A tryptophan on a helix, with a valine and a histidine close by, was the most distinctive residue of this site on a carrier domain-containing protein from Streptomyces. The binder was a nanobody, numbered here sequentially along its chain. Nothing was measured: all structures and effects on binding came from computational prediction.

Target: MSTSATDLTSDSVRELLSDRKVFPGLPDDLGEDAELVLDSLGLVWLLHVVEERYGLVVEPTDEDIAGLTSLRRLTAYLRTEHLRTARKGGARDDA

Starting nanobody: QVQLQESGGGLVQAGGSLRLSCAASGNISDLRIMGWYRQAPGKEREFVAAILRGGLALYADSVKGRFTISRDNAKNTVYLQMNSLKPEDTAVYYCASGPFDYWGQGTQVTVSS

On the target, Trp45 shared a helical face with Ser40, Leu41, Leu43, Val44, Leu47, His48 and Glu51, followed by a loop running from Val57 through Glu59 to Pro60. The nanobody met it with its three binding loops (CDR1 to CDR3) and framework Phe47. All substitutions were in the nanobody, and each mutant was compared with the reference, the best design up to that point.

Changing leucine 52 to tryptophan and glycine 98 to leucine weakened the modelled interaction. Leu52 in CDR2 had rested against target Glu59, while Gly98 in CDR3 had made no steady contact. Both changes added bulk, but the mutant could not be placed reliably, leaving the cause unclear.

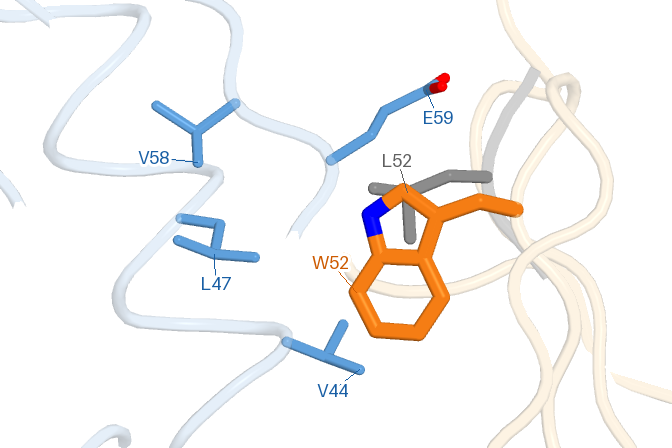
Leucine 52 to tryptophan near target Val44, Leu47 and Glu59, with the old side chain gray, the new one orange and target residues blue. In every panel, a dashed line is a polar contact in that particular model; the text goes by what most predictions agree on, which may be fewer bonds.

Leucine 56 to phenylalanine, again with glycine 98 to leucine, was predicted to be harmful. Leu56 in CDR2 had lain against target Pro60. An aromatic ring can pair well with proline, but no dependable complex emerged to show such a contact.

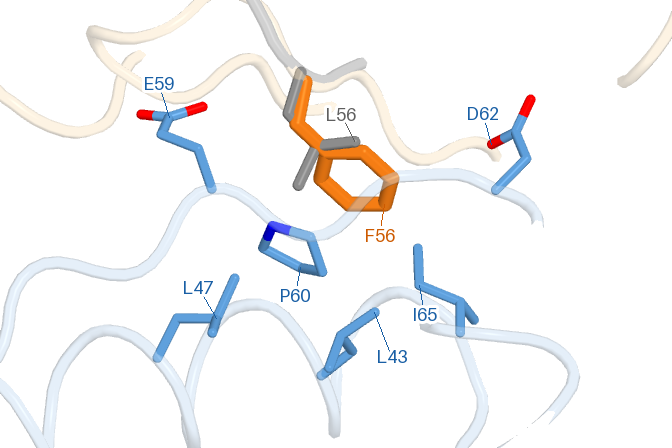
Leucine 56 to phenylalanine, overlaid on the reference pose near target Glu59, Pro60, Asp62 and Ile65.

With isoleucine 33 to phenylalanine, glycine 54 to tyrosine and proline 99 to valine, the modelled interaction got weaker. Ile33 in CDR1 had touched target Val44 and His48, the Gly54 backbone in CDR2 had hydrogen-bonded to target Glu59, and Pro99 in CDR3 had met target Trp45 and His48. The two new rings may have crowded the interface, though the mutant's position was uncertain.

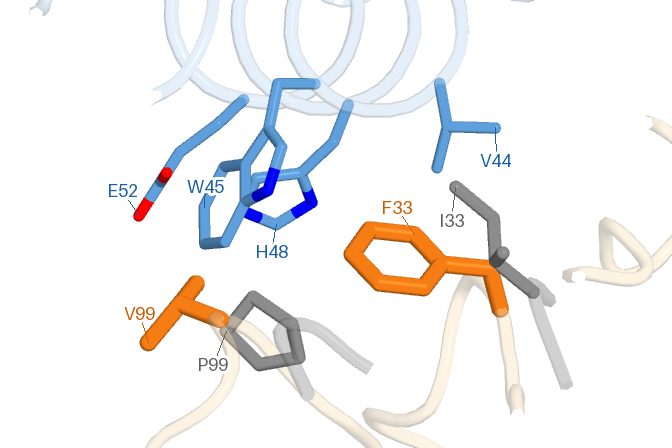
Proline 99 to valine and isoleucine 33 to phenylalanine beside target Val44, Trp45 and His48.

Glycine 54 to arginine with proline 99 to tyrosine was predicted to be helpful. Arg54 replaced the backbone hydrogen bond to target Glu59 with side-chain packing and a salt bridge. Tyr99 gave up proline's contact with target Trp45, but lay against Leu47 and His48 and hydrogen-bonded to Glu51. Either new pairing with an acidic side chain could have contributed, and this mutant became the reference.

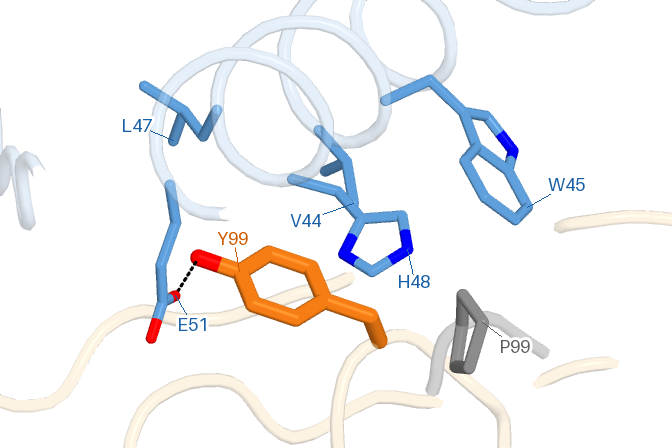
Proline 99 to tyrosine among target Trp45, Leu47, His48 and Glu51.

Combining leucine 52 to tryptophan, leucine 56 to phenylalanine and glycine 98 to leucine strengthened the modelled interaction. The nanobody shifted, with Trp52 covering target Val44 and Leu47 where leucine had met Glu59. Phe56 lay on target Glu59 and Pro60 instead of Pro60, Asp62 and Ile65, and Leu98 added contacts with target Trp45 and His48. Nanobody Phe47 and Ala50 reached target Val44 as Phe100 left it, and Arg54 gained a salt bridge to target Glu51.

Greater burial of the hydrophobic helix face was a plausible explanation. These substitutions had fared poorly as pairs in the starting design, so they apparently needed one another, the presence of Arg54 and Tyr99, or both. All three were carried into the new reference.

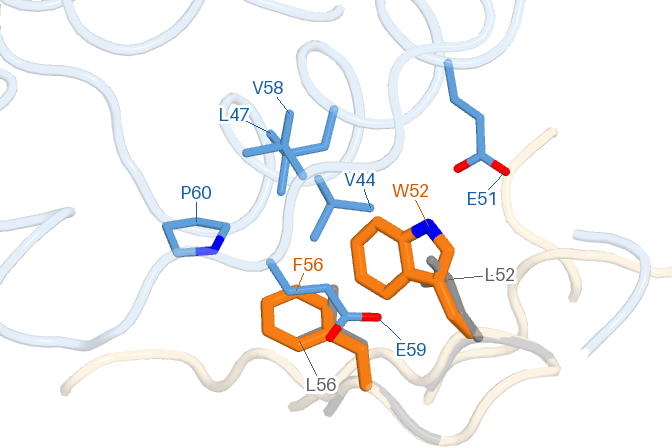
Leucine 56 to phenylalanine and leucine 52 to tryptophan near target Val44, Leu47, Glu59 and Pro60, with the old binder overlaid on the new pose.

The modelled interaction became much weaker with arginine 32 to histidine and phenylalanine 56 to leucine. Arg32 in CDR1 had formed a salt bridge with target Glu51, which a shorter, mostly neutral histidine would struggle to keep. Leucine also removed the ring from target Glu59 and Pro60, and no reliable binding position was found.

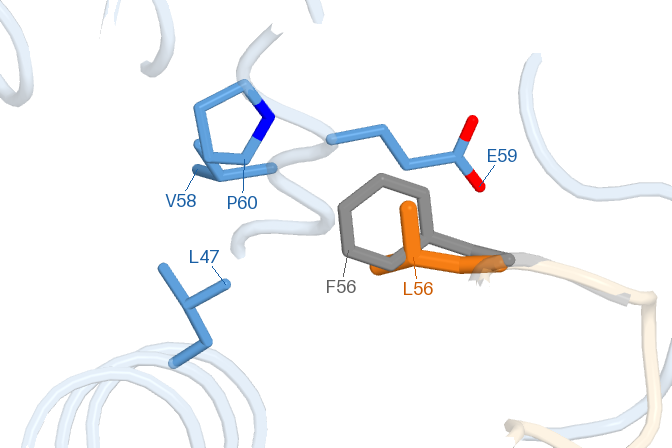
Phenylalanine 56 to leucine, overlaid on the reference pose beside target Glu59 and Pro60.

Returning arginine 54 to glycine and leucine 98 to glycine was predicted to be very harmful. The mutant had no well-defined placement. It lacked both the side chain that had bridged target Glu51 and Glu59 and the one that had covered target Trp45 and His48, and either loss could have mattered.

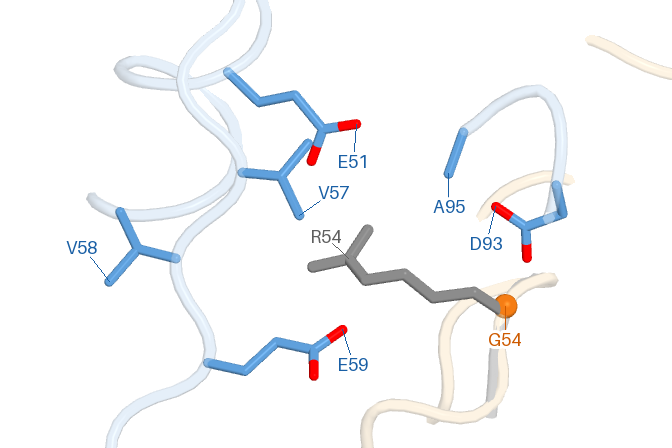
Arginine 54 to glycine, overlaid on the reference pose near target Glu51, Val57 and Glu59.

Arginine 32 to lysine with tryptophan 52 to methionine greatly weakened the modelled interaction. Lys32 kept the positive charge but lay against target His48, without the salt bridge to Glu51. Met52 touched target Leu47 and His48 but no longer Val44. Nanobody Phe47 also left target Val44, while Leu98 lost its packing and Tyr99 its hydrogen bond with target His48. Similar charge and hydrophobicity seemed insufficient without the original shapes.

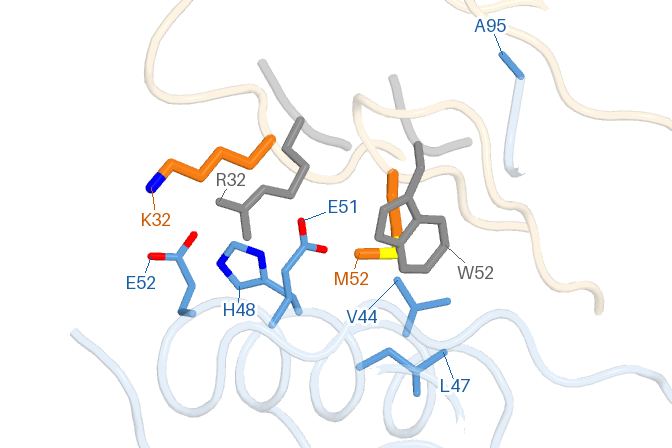
Tryptophan 52 to methionine and arginine 32 to lysine near target Val44, Leu47, His48 and Glu51.

A mutant carrying arginine 32 to leucine, phenylalanine 56 to asparagine and tyrosine 59 to threonine was predicted to bind far more weakly. Leucine could not form a salt bridge with target Glu51, and asparagine offered target Pro60 little hydrophobic surface. Tyr59 in CDR2 had bonded to target Ser40 through its backbone, which threonine could also do, but the complex was too uncertain to tell.

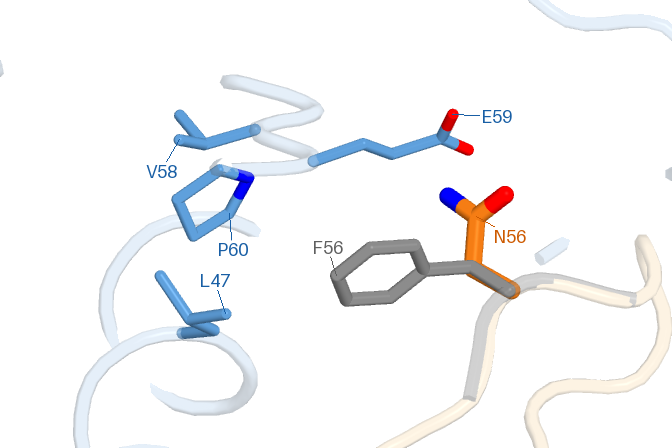
Phenylalanine 56 to asparagine, overlaid on the reference pose near target Leu47, Glu59 and Pro60.

Isoleucine 33 to threonine and leucine 98 to glutamate together made the modelled interaction much weaker. Both original residues had leaned on target His48, and Leu98 on Trp45 as well. Burying polar or charged groups against these rings was probably costly, although the mutant yielded no trustworthy arrangement.

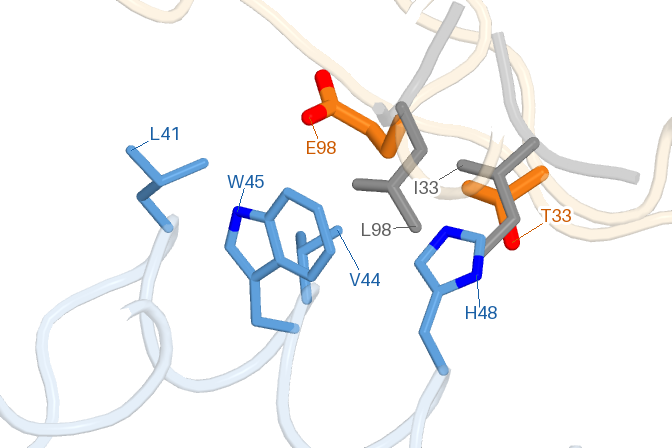
Leucine 98 to glutamate and isoleucine 33 to threonine beside target Val44, Trp45 and His48.

Substituting arginine 53 to histidine and phenylalanine 56 to lysine was predicted to do considerable harm. Arg53 in CDR2 had no steady target contact, which made the loss of the Phe56 ring the likelier cause. Lysine might have paired with target Glu59, but no settled complex supported this.

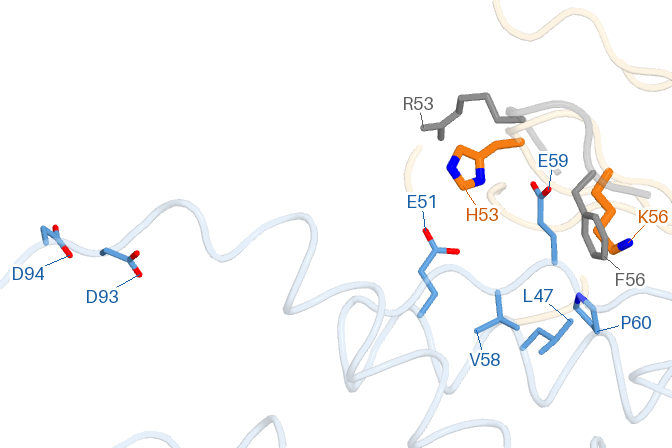
Phenylalanine 56 to lysine and arginine 53 to histidine near target Glu51, Glu59 and Pro60.

For arginine 54 to glutamate, phenylalanine 56 to asparagine and leucine 98 to methionine, the modelled interaction weakened sharply. The mutant could not be positioned with confidence. Glu54 would have brought negative charge toward target Glu51 and Glu59, while the other changes removed the ring on target Pro60 and reshaped the contact with target Trp45 and His48.

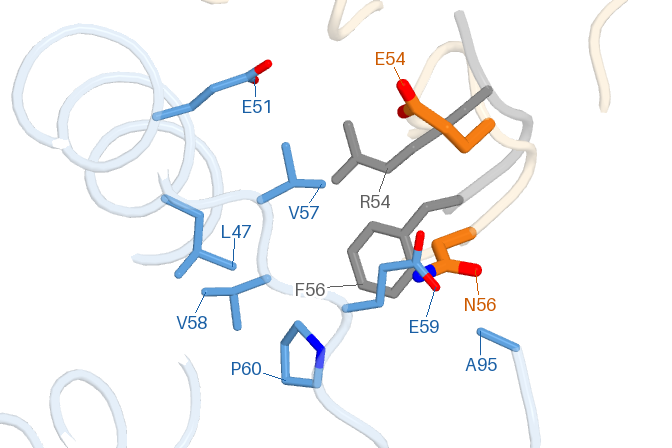
Arginine 54 to glutamate and phenylalanine 56 to asparagine near target Glu51, Val57, Glu59 and Pro60.

Tyrosine 99 to serine with aspartate 101 to lysine made the modelled interaction stronger. Tyr99 had by then been lying on target Trp45 and His48 and hydrogen-bonding to the latter, whereas Ser99 only grazed Trp45. Neither residue at CDR3 position 101 made steady contact, but Leu98 newly reached target Val44. The contacts did not fully explain the gain: a smaller neighbour may have let Leu98 settle, or the charge reversal may have suited the acidic target. This mutant became the reference.

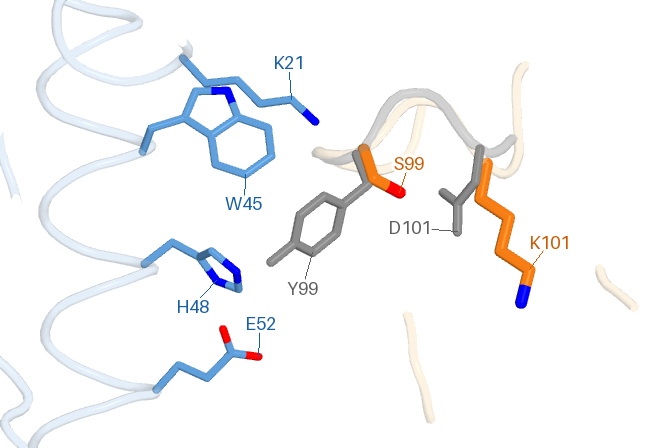
Tyrosine 99 to serine and aspartate 101 to lysine, with target Lys21, Trp45, His48 and Glu52.

The pair arginine 32 to glutamate and leucine 98 to isoleucine was predicted to be harmful. In this reference Arg32 had both hydrogen-bonded to target His48 and bridged to Glu51, whereas Glu32 placed a like charge near Glu51. Ile98 kept target Val44 and Trp45 but lost His48, so repulsion and poorer packing were both possible causes.

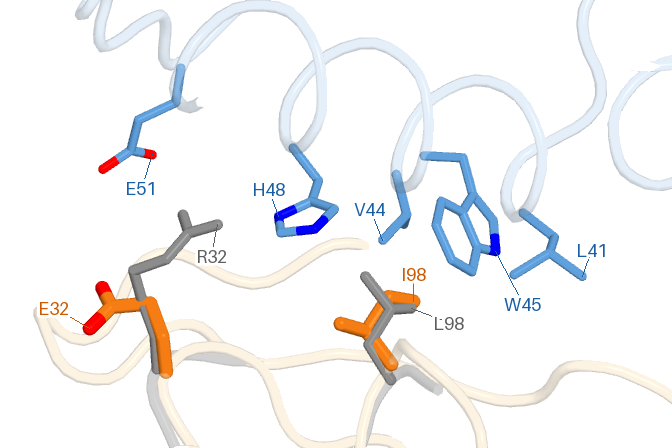
Leucine 98 to isoleucine and arginine 32 to glutamate near target Val44, Trp45, His48 and Glu51.

Alanine 50 to tyrosine with phenylalanine 56 to glycine left the modelled interaction far weaker. Ala50 in CDR2 had sat against target Val44, probably with little room for a ring, and glycine had no side chain to cover target Glu59 and Pro60. No convincing complex was obtained.

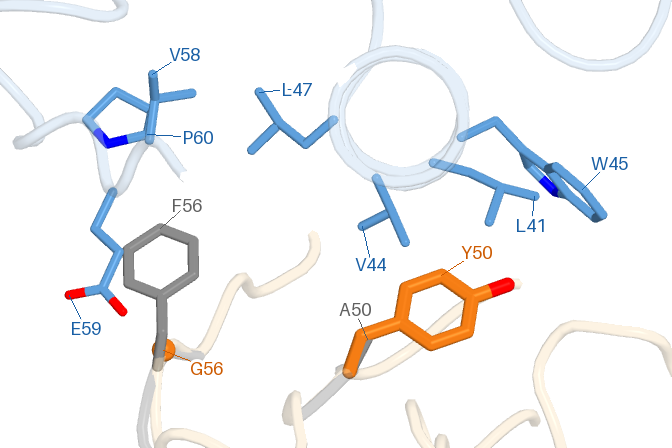
Phenylalanine 56 to glycine and alanine 50 to tyrosine, overlaid on the reference pose near target Val44, Glu59 and Pro60.

Changing arginine 54 to isoleucine and leucine 58 to tyrosine was predicted to be strongly harmful. Isoleucine could not keep the salt bridges to target Glu51 and Glu59. Tyrosine may have been too large where Leu58 of CDR2 had fitted against target Leu43 and Val44, though the mutant's placement remained unresolved.

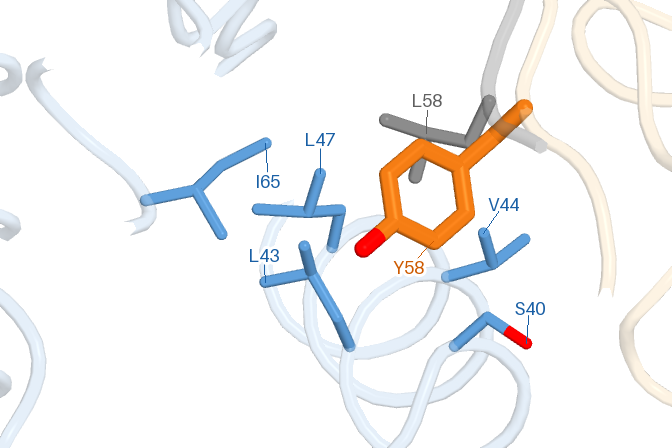
Leucine 58 to tyrosine near target Ser40, Leu43, Val44 and Ile65.

With tryptophan 52 to leucine and serine 99 to proline, the modelled interaction got much weaker. Leu52 scarcely reached target Val44 and Leu47, which tryptophan had covered. Pro99 met target Val22 and Trp45, and Ile33 gained target Val44, but Leu98 lost target Trp45 and His48, and Arg32 lost its hydrogen bond to target His48. The new contacts apparently did not make up for these losses.

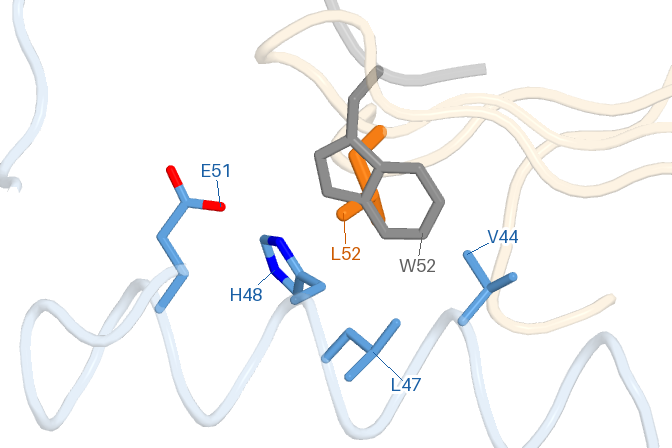
Tryptophan 52 to leucine beside target Val44, Leu47, His48 and Glu51.

The best design was the mutant that introduced Ser99 and Lys101 while retaining Trp52, Arg54, Phe56 and Leu98. It had a confidently modelled interface and was predicted to bind far more strongly than the starting nanobody.

Final nanobody: QVQLQESGGGLVQAGGSLRLSCAASGNISDLRIMGWYRQAPGKEREFVAAIWRRGFALYADSVKGRFTISRDNAKNTVYLQMNSLKPEDTAVYYCASLSFKYWGQGTQVTVSS

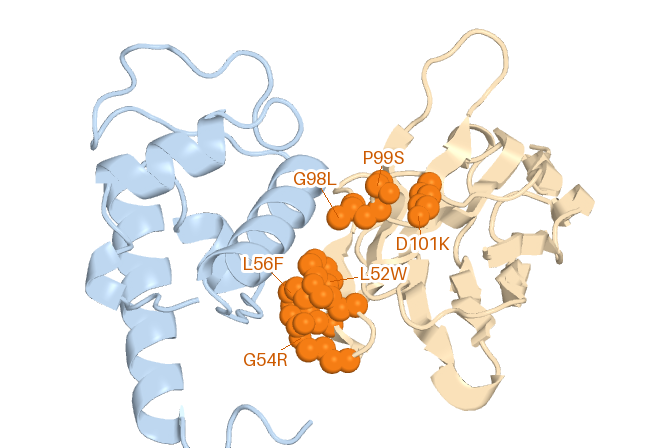
The final complex, with the target pale blue, the nanobody pale orange and side chains that differ from the start as orange spheres.

Because every mutant combined substitutions, preferences at single positions remained inferences. The predictions favored hydrophobic cover of the target helix, with nanobody Trp52 over target Val44 and Leu47, and Leu98 across target Val44, Trp45 and His48. Nanobody Ile33, Phe47, Ala50 and Leu58 completed this surface, and aromatic Phe56 covered target Glu59 and Pro60. Around it, they favored nanobody arginines at 32 and 54, both paired with target Glu51 and the latter also with Glu59. A backbone hydrogen bond from nanobody Tyr59 to target Ser40 and a salt bridge from framework Lys64 to target Asp62 lined the edge, and a small residue sufficed at nanobody position 99 alongside Lys101.

Once this interface had formed, the predictions disfavored nanobody variants that replaced either arginine, especially with an acid facing the target's glutamates, removed the ring at 52 or 56, put polar residues at 33 and 98, or added bulk at 50 or 58.